Our starting design is a 64-residue helical minibinder that lays its second helix against a response regulator from Pseudomonas. All the structures and outcomes we will discuss are computed, with no binding measurements behind them.

Here is the target: MSTVTNRKILVVEDDKPKLNAIVNFLAEELKISHVDTAKSLTSAIKKIADNFYDMCIVDMSIPTYDFDVDKSGGGLPQSFGGKDILRFLQSESELTKAIVITQYSEFSDVDGSAQTLETLTAQLLRRFRSNLIAVLYYASQKSDWRSKLRLAIIGEYDGN

And here is the starting binder: MTIEDFLEMLEYEAKNEDSLVLIRIKFMFYKEDRLEKDGLTEELIEYRKRFLKAYEERKAKLKQ

A model of the two together, with the target as the first chain:
Amino acid sequence: MSTVTNRKILVVEDDKPKLNAIVNFLAEELKISHVDTAKSLTSAIKKIADNFYDMCIVDMSIPTYDFDVDKSGGGLPQSFGGKDILRFLQSESELTKAIVITQYSEFSDVDGSAQTLETLTAQLLRRFRSNLIAVLYYASQKSDWRSKLRLAIIGEYDGN
Amino acid sequence: MTIEDFLEMLEYEAKNEDSLVLIRIKFMFYKEDRLEKDGLTEELIEYRKRFLKAYEERKAKLKQ
């Protein structure tokens, strides 16, 4: 008897291949049918404010607005736009848990070394400890993020 | 910034749902800064009540 399949999840990601990979994994491998998506900060916050989610899966780099309809040719992805989602959850949605799934390319300013990623992970987990349960790695040609995502979700909801 | 600044933003800058949500996010950052610096004060409690009331009133007007 699993409580995982009935969880309501929001996935916030503007990169379509990555978004599809995460949504398909949730649906196909974990049998979670209640999955919403958002591609921008404002659309994510609107959904979080209007709905309850058990969990948000968040990319760190997301644009402020959906698509190119904004005033300056698009809200280019902010380096840490996902950080504002974590701040909002901590302030406004105490029961909603979060997982960050990030890519190496989001650290192009800093060579993306394992030390850099460990430091970022520790800083995020410390700052957002009330909501954030894991920071995971995505690479399109690897599948280890899938097993780590499974363990984080099952550990949160099926771990007795 | 003051609560009156946020109320003016709601009245004059919240022209659609996106701009409305951005103002809410800005007020959230203001709340965080106030809590960190001063803790939970009676003034901050009142500001949160006034902001939420104005926010919901503006949201309702944007739907019509």

In the middle of the interface, the binder's V21, I25, M28 and F29 cover a patch that includes the target's L41, I45 and F88. Around them lie salt bridges, from the binder's E17 and E32 to target K46 and R87, from its R24 and K31 to target E92, and from its K59 to target D50. Each trial makes a mutation in the best design so far, which we will call the reference.

We begin in the second helix with D18P, which makes the predicted interaction far weaker than the reference's. The aspartate hydrogen-bonds to target T42 and rests against Y65; with proline, the binder has no reliable pose. Proline cannot make that side-chain bond, and it may also disturb the helix.

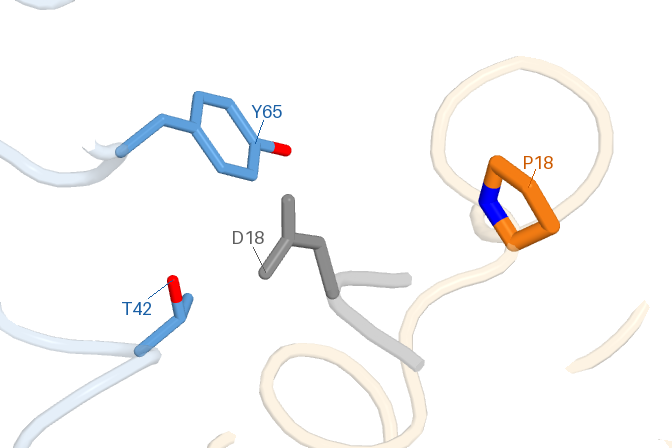
D18P beside target T42 and Y65, laid onto the earlier pose, with the old side chain gray, the new one orange and target residues blue. Each close-up shows one of several predicted models, with close polar atoms joined by dashes; the discussion ignores those that don't recur across predictions.

If the binder undergoes K59N, the complex is expected to form far less readily. The lysine reaches from the third helix to target D50. Asparagine is shorter and uncharged, so it probably gives up that pairing, although the variant's placement is uncertain.

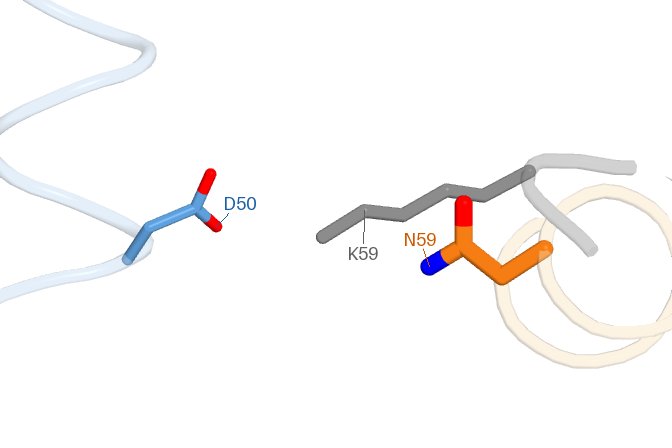
K59N and target D50, with the variant laid onto the earlier pose.

The sequence containing E32K is predicted to bind far more loosely. The glutamate pairs with target R87, and lysine would bring two positive charges together. That repulsion may be why no dependable arrangement emerges.

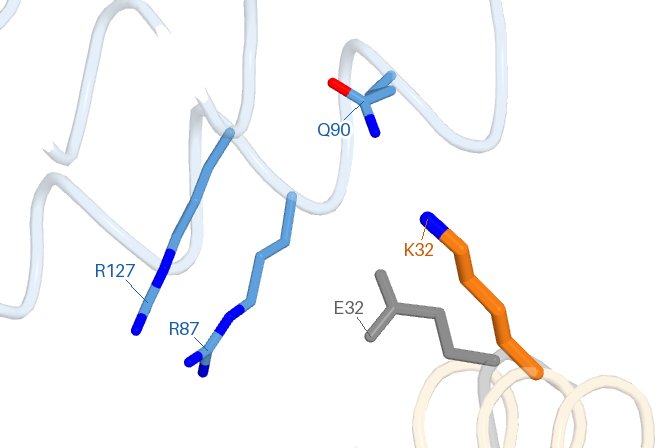
E32K with target R87, Q90 and R127.

Under V21E, the modelled interaction is strongly disfavoured. Valine nestles among target T42, I45 and K46. We cannot place the variant with confidence, but burying a charge there likely costs more than the nearby lysine could repay.

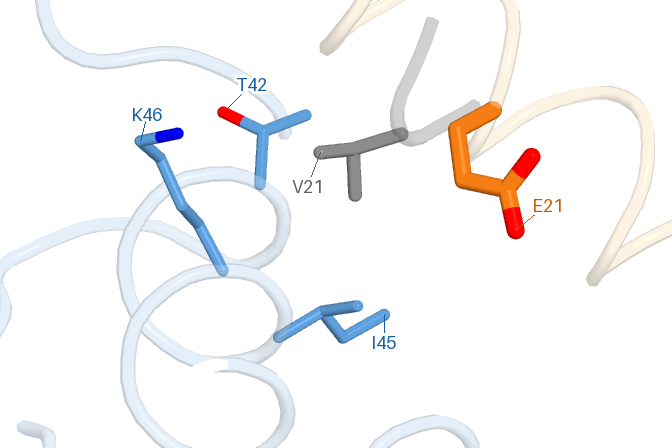
V21E among target T42, I45 and K46.

Introducing R24K lowers the predicted affinity. Arginine does two jobs, lying against target F88 and pairing with E92. Lysine keeps the charge, yet the pose becomes uncertain, suggesting that arginine's reach or flat guanidinium group matters.

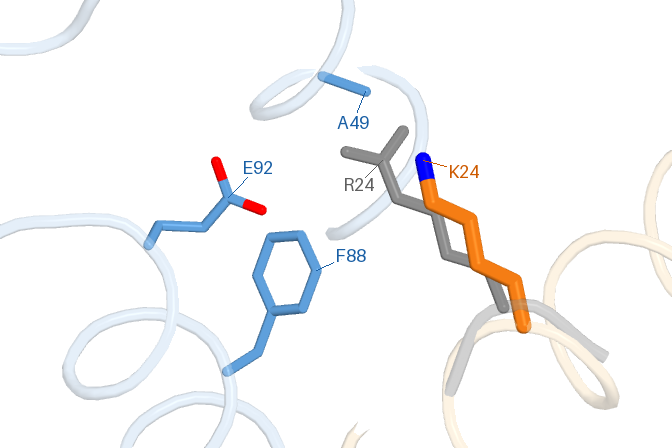
R24K near target A49, F88 and E92.

Relative to the reference, R24M weakens the computed interaction. Methionine could still offer target F88 a nonpolar surface, but has no charge for E92, and again the pose is unresolved. Apparently neither charge nor packing alone replaces arginine.

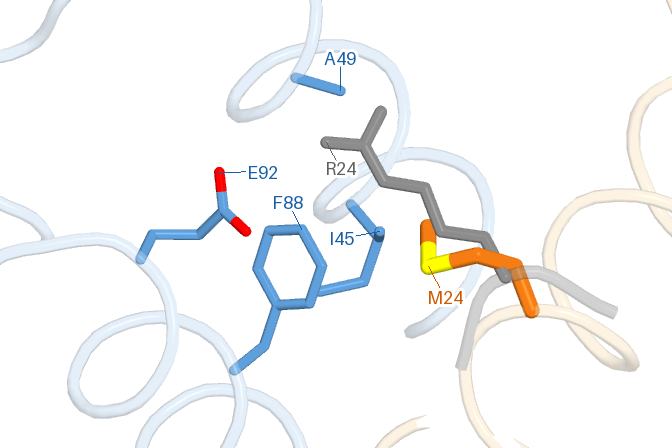
R24M with target I45, A49, F88 and E92.

If we make V21Q, the complex is predicted to form much less readily. Valine's fit against target T42, I45 and K46 gives way to an unreliable pose. Since glutamine is neutral, charge cannot be the whole story: this site seems to need something compact and nonpolar.

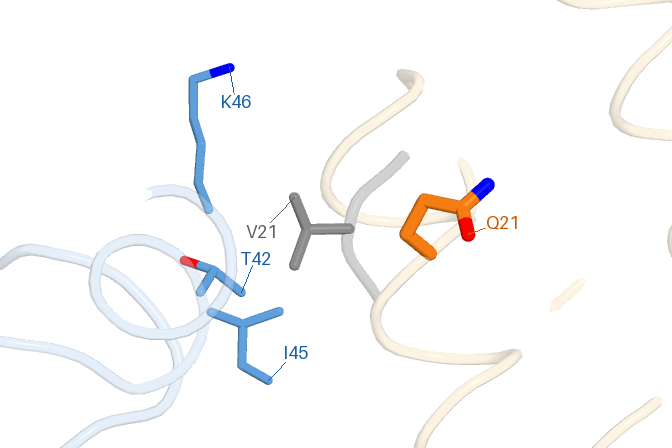
V21Q beside target T42, I45 and K46.

With L22M, the binder is modelled to hold the target more tightly, and this becomes the reference. Leucine, on the second helix, only grazes target T64 and Y65, whereas methionine settles against T42 and Y65. Its longer, unbranched chain plausibly reaches surface that leucine cannot.

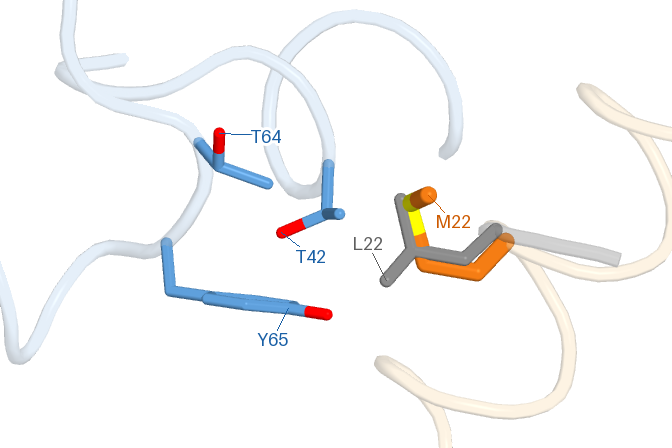
L22M with target T42, T64 and Y65.

Under M28A, the predicted interaction is favoured, so we carry it forward alongside L22M. Methionine lies across target R87, F88 and S91; alanine touches F88 and E92, and its backbone hydrogen-bonds to S91. Elsewhere, binder E32 gains a hydrogen bond to target Q90 and a salt bridge to R127, and binder D33 pairs with target R87, though binder K31 loses a hydrogen bond to S91. The smaller side chain may let this end of the helix sit closer.

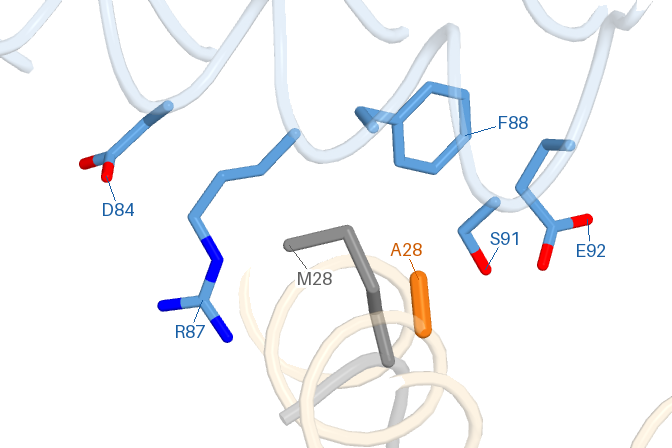
M28A among target D84, R87, F88, S91 and E92.

Introducing A28K sharply reduces the predicted affinity. Lysine keeps contact with target F88 and adds a salt bridge to E92, but loses the backbone bond to S91. Contacts shift farther away too: binder D18 trades its hydrogen bond to target T42 for other contacts, while binder E17 and V21 lose their packing on target K46 and T42, respectively. The long, charged side chain seems to unseat the helix.

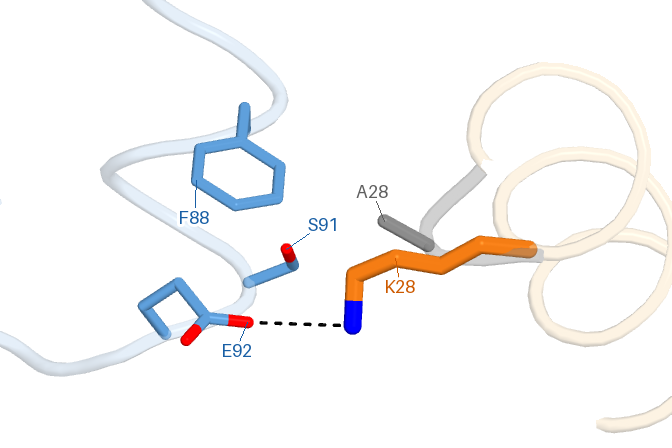
A28K with target F88, S91 and E92.

Compared with the reference, E32Q leaves the computed interaction about as strong. Salt bridges to target R87 and R127 disappear, but glutamine hydrogen-bonds to R87 and Q90. Hydrogen bonding appears to be enough here, even without a negative charge. We keep the reference.

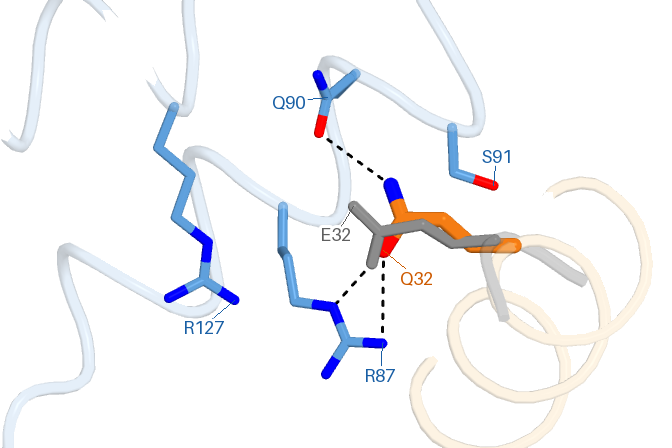
E32Q near target R87, Q90, S91 and R127.

If the binder takes on K31E, the complex is expected to form about as readily, and the reference stands. Lysine bonds to the backbone of target S91 and pairs with E92; glutamate finds no lasting partner, and binder A28 and E32 also lose contacts. However, R48 on the binder's third helix now pairs with target E92, which may compensate.

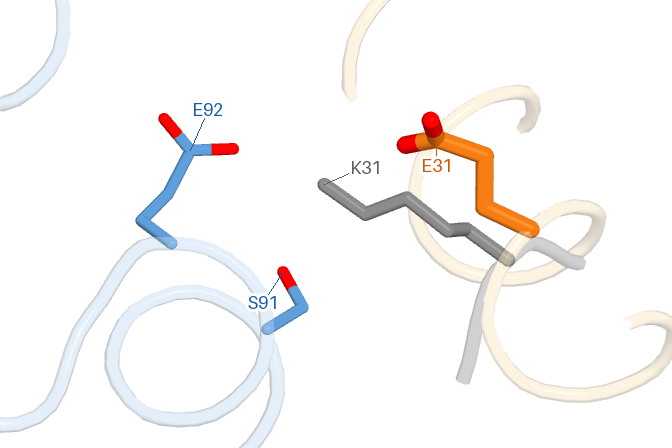
K31E beside target S91 and E92.

The sequence containing E17D binds with roughly unchanged predicted tightness and is not kept. In the current reference, the glutamate simply leans on target K46, and aspartate adds a salt bridge. That gain is perhaps offset as binder A28 and E32 lose contacts with target S91, E92 and Q90.

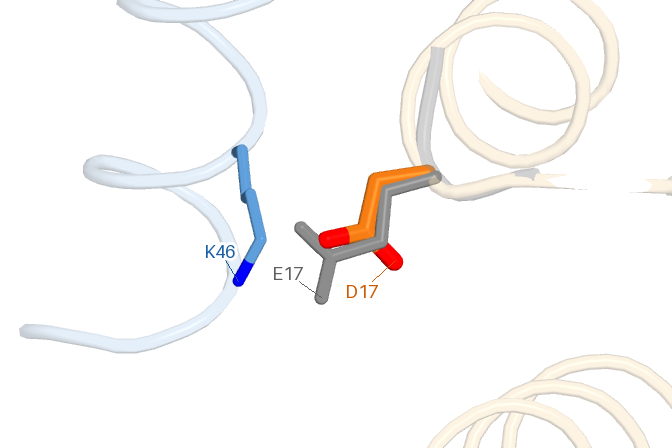
E17D next to target K46.

Under L35R, the modelled interaction is favoured, giving a new reference. Leucine, late in the second helix, has no consistent contact, while arginine hydrogen-bonds to the backbone of target Q90. Binder K31 also regains its bond to target S91, and binder R48 pairs with target E92. Together these probably secure this edge of the interface.

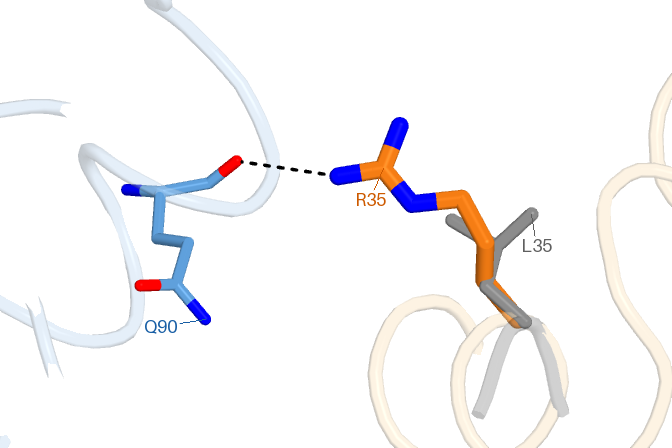
L35R next to target Q90.

Introducing E32M greatly decreases the predicted affinity. In this reference the glutamate hydrogen-bonds to target Q90, whereas methionine only rests against Q90 and S91. Binder A28 loses its contact with target E92, and binder K31 a hydrogen bond to S91. Given that glutamine was tolerated earlier, lost polarity is the likely problem.

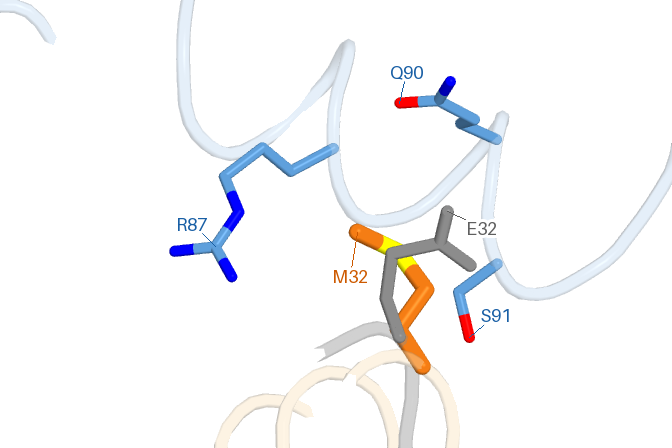
E32M with target R87, Q90 and S91.

Relative to the reference, D18I makes the predicted interaction weaker. Isoleucine stays against target Y65 and reaches V69, but gives up the hydrogen bond to T42. As with proline, the result suggests that this bond is worth keeping.

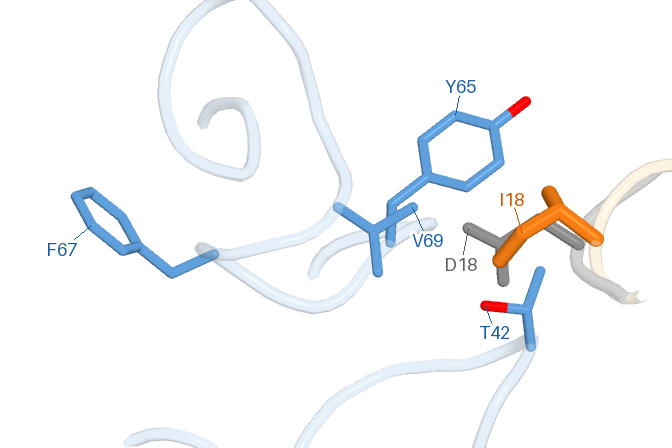
D18I among target T42, Y65, F67 and V69.

The best design, then, carries L22M, M28A and L35R. It is predicted to bind far better than the start, with a confidently modelled interface.

Here is its sequence: MTIEDFLEMLEYEAKNEDSLVMIRIKFAFYKEDRREKDGLTEELIEYRKRFLKAYEERKAKLKQ

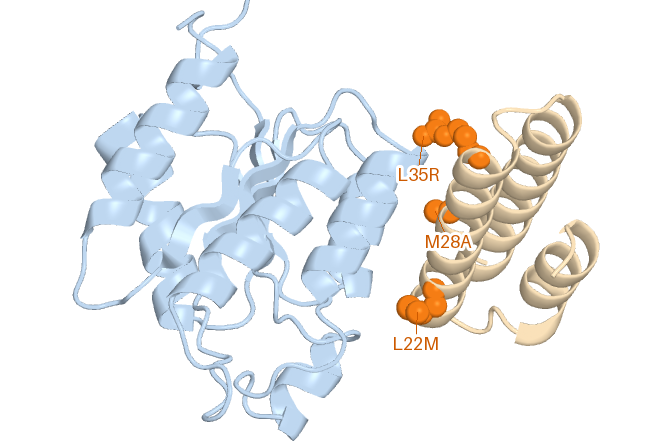
The final complex, with the target pale blue, the binder pale orange and the side chains from L22M, M28A and L35R as orange spheres.

So what does this target want from a binder? The predictions favour a helix with a nonpolar centre: compact V21 against target T42, I45 and K46, flexible M22 against T42, T64 and Y65, and small A28 beside F88. Binder I25 and F29 complete that surface, though neither is varied here.

Around the centre, they favour particular polar partners: binder D18 for target T42, binder R24 over target F88, binder K59 for target D50, and binder R35 for the backbone of target Q90. Binder position 32 suits a hydrogen-bonding glutamate or glutamine, while positions 17 and 31 tolerate the mutations tried.

In the binder, the predictions disfavour proline or isoleucine at 18, longer polar residues at 21, lysine or methionine at 24 and 32, lysine at 28, and asparagine at 59. An added salt bridge is no guarantee of better predicted binding, so judge each side chain by how the whole helix sits.